# Substitutions in a minibinder against an archaeal PUA domain

The target was the PUA domain of the probable tRNA pseudouridine synthase B from Korarchaeum cryptofilum.

Target sequence: LPKIYVKDSAVASLTHGASLKVKGICSLSRGIKKGSIVALMTLKGELIAIGRALMDFDEMLSADSGVAASIERVIM

Starting minibinder sequence: MSEAGREVARELAEELPEGVMVPMSMLPVIQEIFEAMARLPSRRERRRAIRAMKRILTGEPAKDERRLRRALRRLAREVRRAA

All structures and binding outcomes described here were computed, not measured.

## 1. Val20 to Ala

For binder Val20 to Ala, the model predicted essentially unaltered binding, and the starting design was retained. This loop residue formed a backbone-to-backbone hydrogen bond with target Arg30. Alanine kept that bond, which suggested that the branched side chain contributed little.

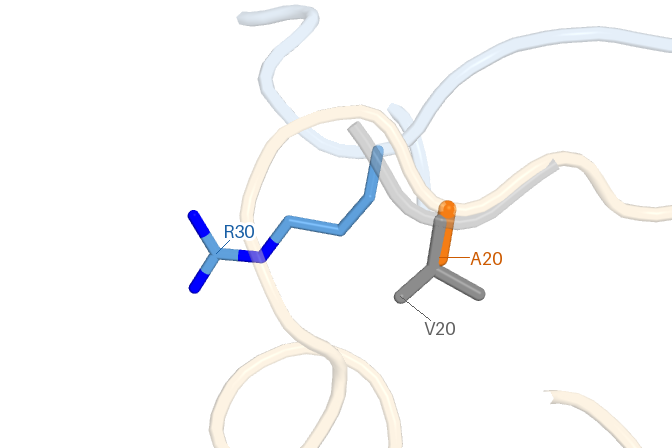
Binder Val20 to Ala beside target Arg30, with the old side chain in gray, the new one in orange and the target in blue. Here and below, any dashes link polar atoms that lie close in one sampled model; the text goes by what most predictions agree on, which may be fewer bonds.

## 2. Leu27 to Lys

The prediction for Leu27 to Lys, in the binder's second helix, placed it above the starting design, and it became the best design so far. Leucine had rested against target Leu61. Lysine preserved that contact and added hydrogen bonds to the backbone of target Met60 and Ala63, although binder Val22 and Phe34 lost contact with target Leu61. The gain probably arose because a long chain tipped with an amino group could reach the carbonyls exposed at the end of the target helix.

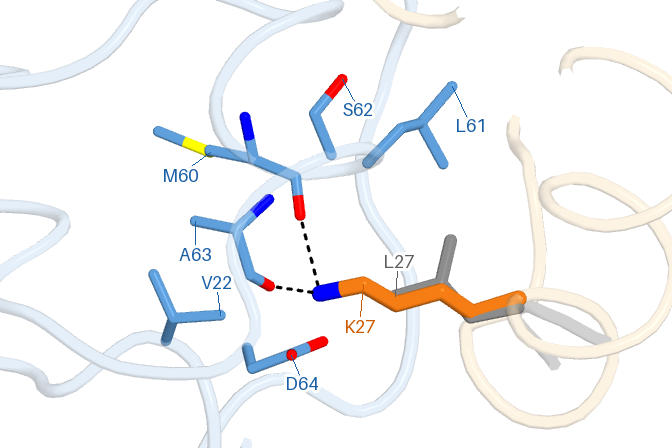
Binder Leu27 to Lys, with target Met60, Leu61, Ala63 and their neighbours.

## 3. Leu16 to Glu and Glu18 to Arg

The computed verdict on Leu16 to Glu with Glu18 to Arg, both in the binder loop, was greatly reduced binding. Leu16 had lain against target Arg30 and Phe57, while Glu18 only grazed target Arg30 and Gly31. The variant could not be placed reliably on the target. A carboxylate beside the aromatic ring, or a positive charge near Arg30, might have been responsible.

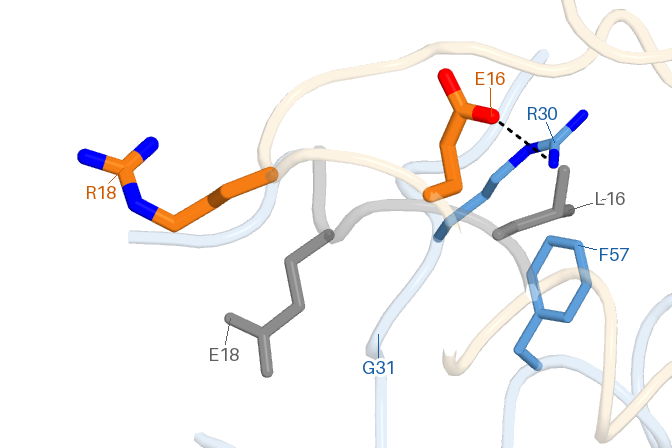
The binder sites of Leu16 to Glu and Glu18 to Arg, with target Arg30, Gly31 and Phe57.

## 4. Met24 to Phe

Introduced into the binder's second helix, Met24 to Phe left predicted affinity about the same and was not kept. Methionine contacted target Ile25, Cys26, Leu28 and Leu61 and shared a backbone hydrogen bond with Cys26. Phenylalanine retained all of these and also reached target Met60, so the patch appeared to accept a larger hydrophobic group without rewarding it.

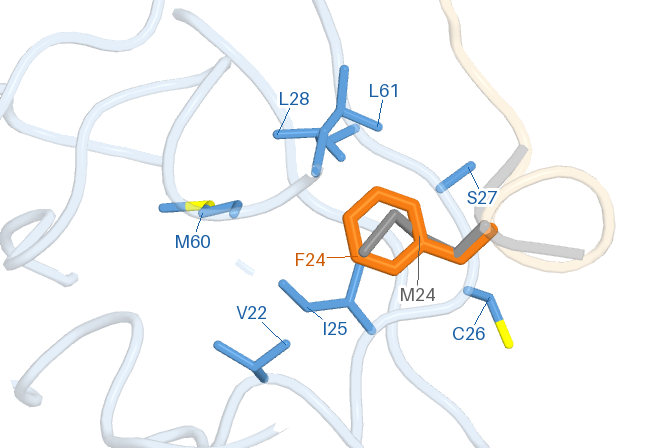
Binder Met24 to Phe among target residues including Ile25, Cys26, Leu28, Met60 and Leu61.

## 5. Glu18 to Gln

Model output for Glu18 to Gln indicated little change in binding, so glutamate remained. Both residues made only marginal contact from the binder loop to target Arg30 and Gly31, and the negative charge seemed dispensable in this design.

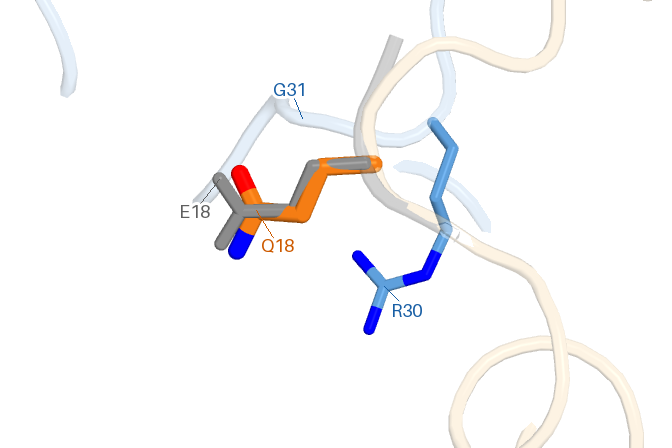
Binder Glu18 to Gln near target Arg30 and Gly31.

## 6. Ala9 to Gln and Met21 to His

Predicted binding for Ala9 to Gln with Met21 to His fell far below that of the best design so far. Ala9, in the binder's first helix, had only brushed target Asp58 and Ser62, whereas Met21 in the loop lay across target Tyr5, Ser27, Leu28 and Ser29. No dependable complex emerged. Crowding at position 9 or a poorly fitting ring at position 21 was plausible, but neither was tested alone.

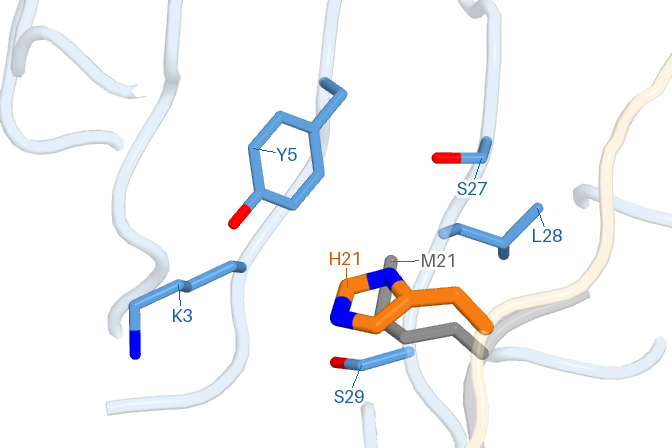
The binder site of Met21 to His, with target Lys3, Tyr5, Ser27, Leu28 and Ser29.

## 7. Pro17 to Tyr and Met21 to Thr

The modelled verdict on Pro17 to Tyr with Met21 to Thr was roughly unchanged binding, and neither loop substitution was adopted. Binder position 17 stayed at the fringe of target Arg30. The shorter Thr21 kept contact with target Leu28 and Ser29 but lost Tyr5 and Ser27, suggesting that methionine's wider reach was not essential.

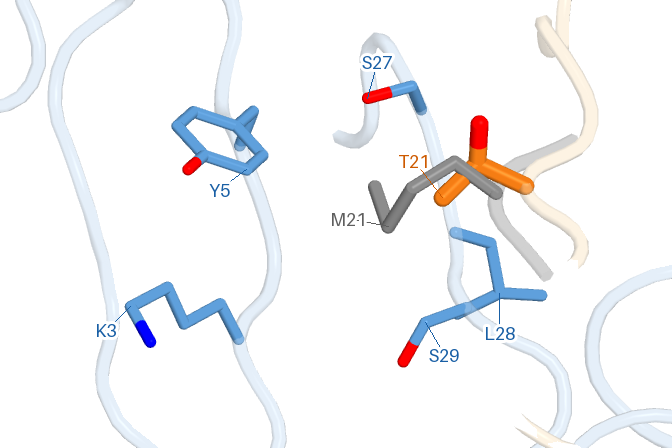
Binder Met21 to Thr, with target Lys3, Tyr5, Ser27, Leu28 and Ser29.

## 8. Val22 to Trp

Placed in the binder loop, Val22 to Trp severely compromised predicted affinity. Valine had paired its backbone with that of target Leu28 and set its side chain against target Phe57. The variant had no credible binding arrangement, possibly because the bulky indole could not fit while the two backbones stayed paired.

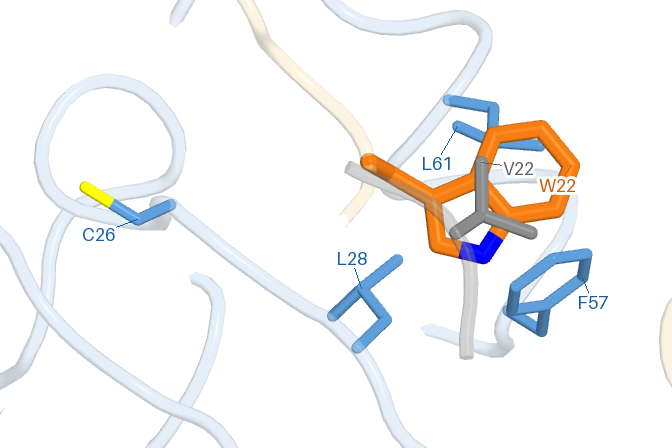
The binder site of Val22 to Trp, with target Cys26, Leu28, Phe57 and Leu61.

## 9. Gln31 to Ile

For Gln31 to Ile, in the binder's second helix, the model predicted impaired binding. Glutamine had hydrogen bonded to the backbone of target Leu61 and Ser62. Isoleucine, with no polar group, scarcely reached them. Binder Lys27 also traded its bond to target Met60 for one to Leu61, and binder Arg6 and Leu16 lost contact with target Ser62 and Phe57, respectively. The end of the target helix appeared to favor a hydrogen bond donor here.

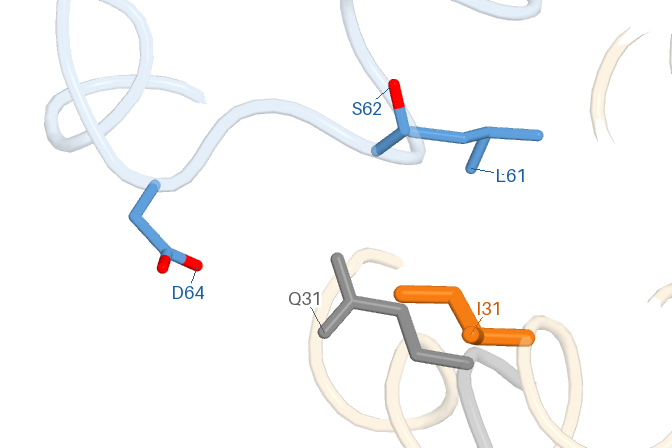
Binder Gln31 to Ile beside target Leu61, Ser62 and Asp64.

## 10. Gly5 to Ala and Pro41 to Arg

The prediction placed Gly5 to Ala with Pro41 to Arg about level with the best design so far, which was retained. Consistent with this, neither binder position, in the first helix and a loop respectively, touched the target persistently before or after.

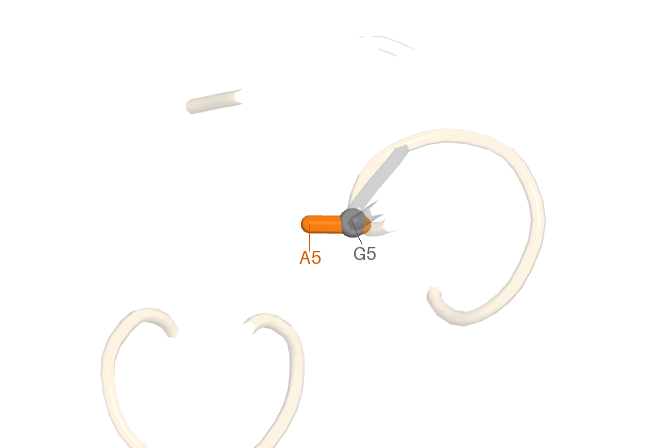
Binder Gly5 to Ala, with no target residue close enough to be drawn.

## 11. Met21 to Leu

The computed verdict on binder Met21 to Leu was essentially unchanged binding, and methionine stayed. Leucine held target Tyr5 and Ser29 but released Ser27 and Leu28. Gains elsewhere, including a salt bridge from binder Arg6 to target Asp58, may have offset losses such as the backbone bond from binder Val20 to target Arg30.

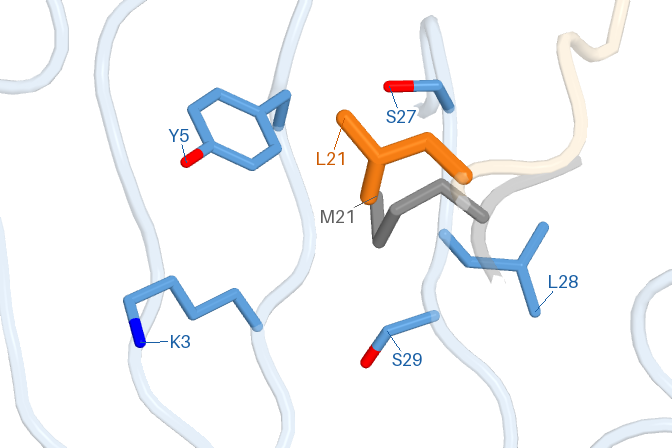
Binder Met21 to Leu, with target Lys3, Tyr5, Ser27, Leu28 and Ser29.

## 12. Lys27 to Tyr

Introduced into the binder, Lys27 to Tyr gave a much lower predicted affinity. Lysine had bonded to the backbone of target Met60 and Ala63 while lying against Leu61, and with tyrosine the model found no convincing complex. A rigid ring probably fitted poorly in a space that had accepted both leucine and lysine.

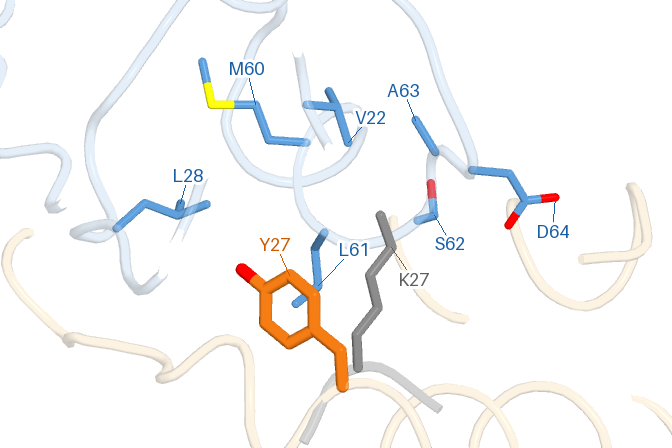
The binder site of Lys27 to Tyr, with target Met60, Leu61, Ala63 and their neighbours.

## 13. Gly19 to Glu

Model output for Gly19 to Glu indicated greatly improved binding, and the substitution was carried forward. Glycine in the binder loop had skimmed target Ser29 and Arg30, and glutamate made no lasting contact, so its own interactions did not explain the gain. Nearby, the backbone of binder Glu18 gained hydrogen bonds to target Ser29 and Gly31, and binder Ala13 settled against target Arg30, while binder Arg10 lost contact with target Asp58. Replacing a flexible glycine may have favored a loop shape better matched to the target.

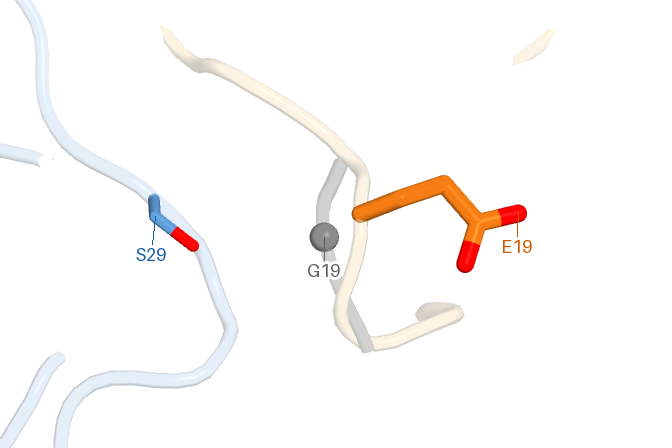
Binder Gly19 to Glu near target Ser29.

## 14. Met21 to Gln and Arg47 to Ser

Predicted binding for Met21 to Gln with Arg47 to Ser rose above that of the best design so far, and both were kept. Binder Gln21 preserved methionine's contacts with target Tyr5, Ser27, Leu28 and Ser29, adding hydrogen bonds to Ser27 and to the backbone of Lys3 and Leu28. Among other shifts, binder Ala9 and Arg10 met target Asp58, and binder Leu16 left target Phe57. Position 47, in the binder's third helix, had no stable contact in either form. The new amide was thus the likelier cause, although it was not tested alone.

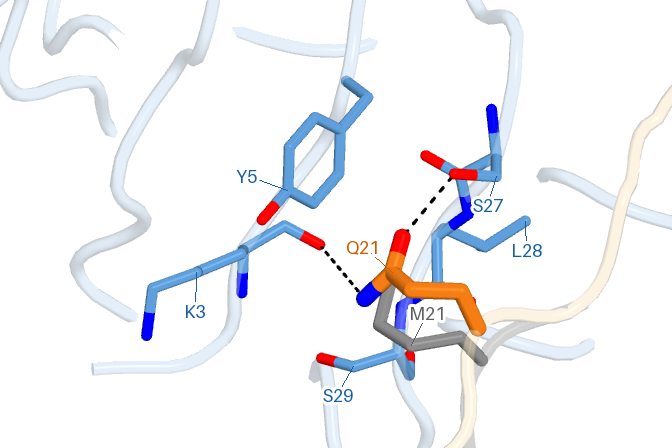
Binder Met21 to Gln, with target Lys3, Tyr5, Ser27, Leu28 and Ser29.

## 15. Lys63 to Arg

The modelled verdict on Lys63 to Arg was about the same binding, so lysine remained. The substitution conserved a positive charge in a binder loop, and neither side chain engaged the target consistently.

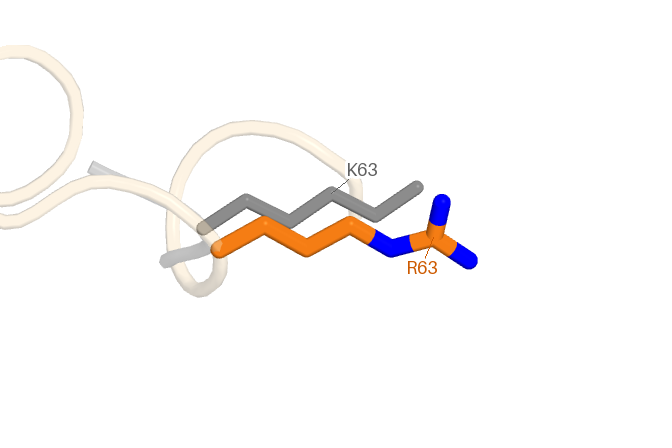
Binder Lys63 to Arg, with no target residue near enough to be shown.

## 16. Glu18 to Lys and Lys27 to Arg

Introduced together, Glu18 to Lys and Lys27 to Arg lowered predicted affinity. Binder Glu18 had by then formed a salt bridge with target Arg30, whereas lysine only grazed Ser29 and Arg30. Binder Arg27 kept the bonds to target Met60 and Ala63, adding one to the Leu61 backbone and a salt bridge with Asp64. The charge reversal at position 18 may have outweighed these additions, but a cost from arginine could not be excluded.

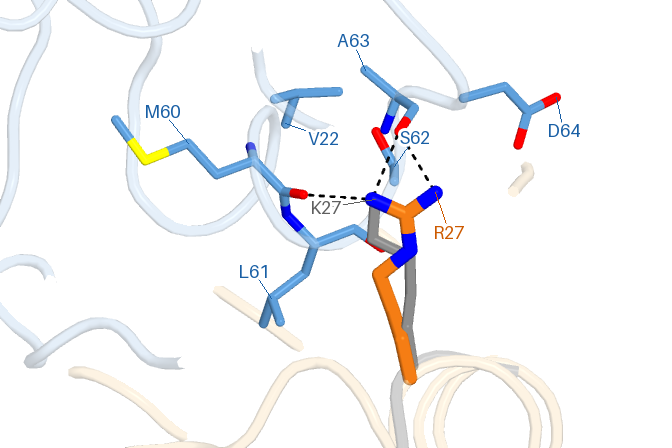
Binder Lys27 to Arg among target residues including Met60, Leu61, Ala63 and Asp64.

## 17. Ala9 to Trp and Leu16 to Gln

For Ala9 to Trp with Leu16 to Gln, the model predicted severely impaired binding. Binder Ala9 had sat against target Asp58, and binder Leu16 had met target Arg30 through both packing and a backbone hydrogen bond. The variant's placement was too uncertain to assign contacts. Either added bulk at position 9 or lost hydrophobicity at position 16 could have explained the result.

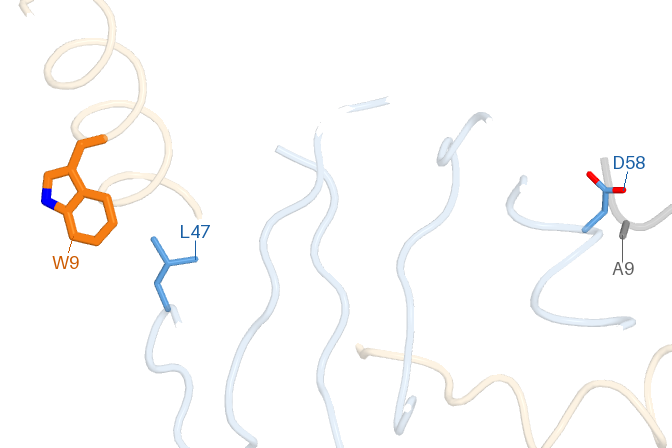
Binder Ala9 to Trp, laid onto the earlier design's pose, with target Leu47 and Asp58.

## 18. Val22 to Met and Gln31 to Ser

The prediction put Val22 to Met with Gln31 to Ser far below the best design so far. Binder Met22 retained valine's backbone bond to target Leu28 and its contact with Phe57. Binder Ser31, however, lost glutamine's bonds to target Leu61 and Ser62, and binder Ala9 and Phe34 parted from target Asp58 and Leu61, respectively. Serine was probably too short to reach the target backbone, though methionine's extra length may also have contributed.

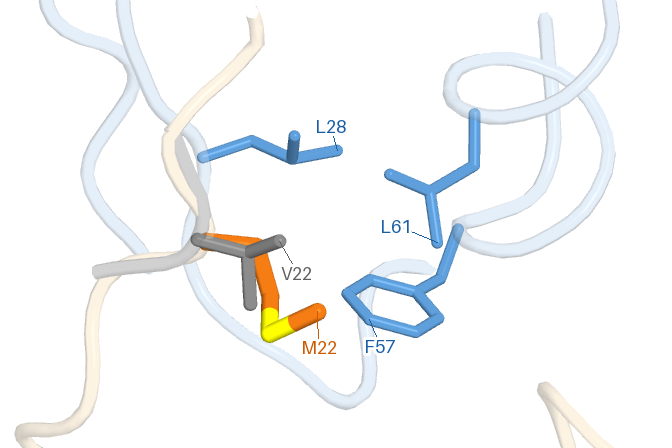
Binder Val22 to Met, with target Leu28, Phe57 and Leu61.

## The final design and the target's preferences

The best design overall came from trial 14. It carried Gly19 to Glu, Met21 to Gln, Leu27 to Lys and Arg47 to Ser, and was predicted to bind far better than the starting design, with a confidently modelled interface.

Final sequence: MSEAGREVARELAEELPEEVQVPMSMKPVIQEIFEAMARLPSRRERSRAIRAMKRILTGEPAKDERRLRRALRRLAREVRRAA

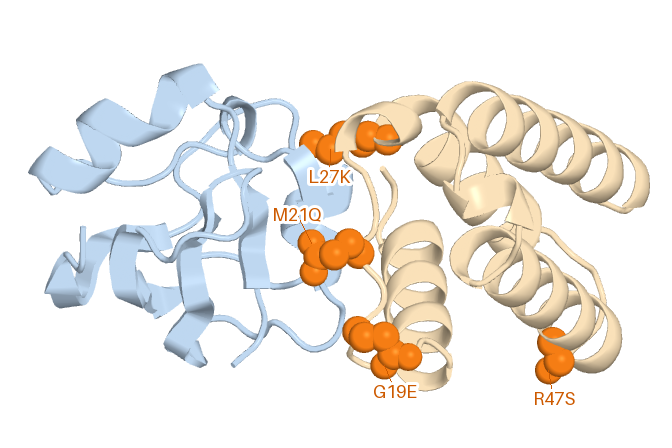
The final complex, with the target in pale blue, the binder in pale orange and the side chains that differ from the start as orange spheres.

The predictions favored long, flexible hydrogen bond donors that reached the target's backbone. Binder Lys27 and Gln31 served this role around target Met60 to Ala63, and binder Gln21 probably helped likewise at target Lys3 and Leu28. Hydrophobic contacts came from a compact binder Val22 on target Phe57, methionine or phenylalanine at binder position 24 on target Ile25 and Leu28, and binder Phe34 on target Leu61. Near target Arg30, the favored binder loop kept Leu16 and Glu18 and had glutamate in place of Gly19, apparently for its effect on loop shape.

The predictions disfavored tryptophan at binder position 22, tyrosine at 27 and loss of the amide at 31. On the less certain evidence of paired substitutions, they also argued against enlarging binder Ala9, making Leu16 polar or placing a positive charge at position 18, beside target Arg30.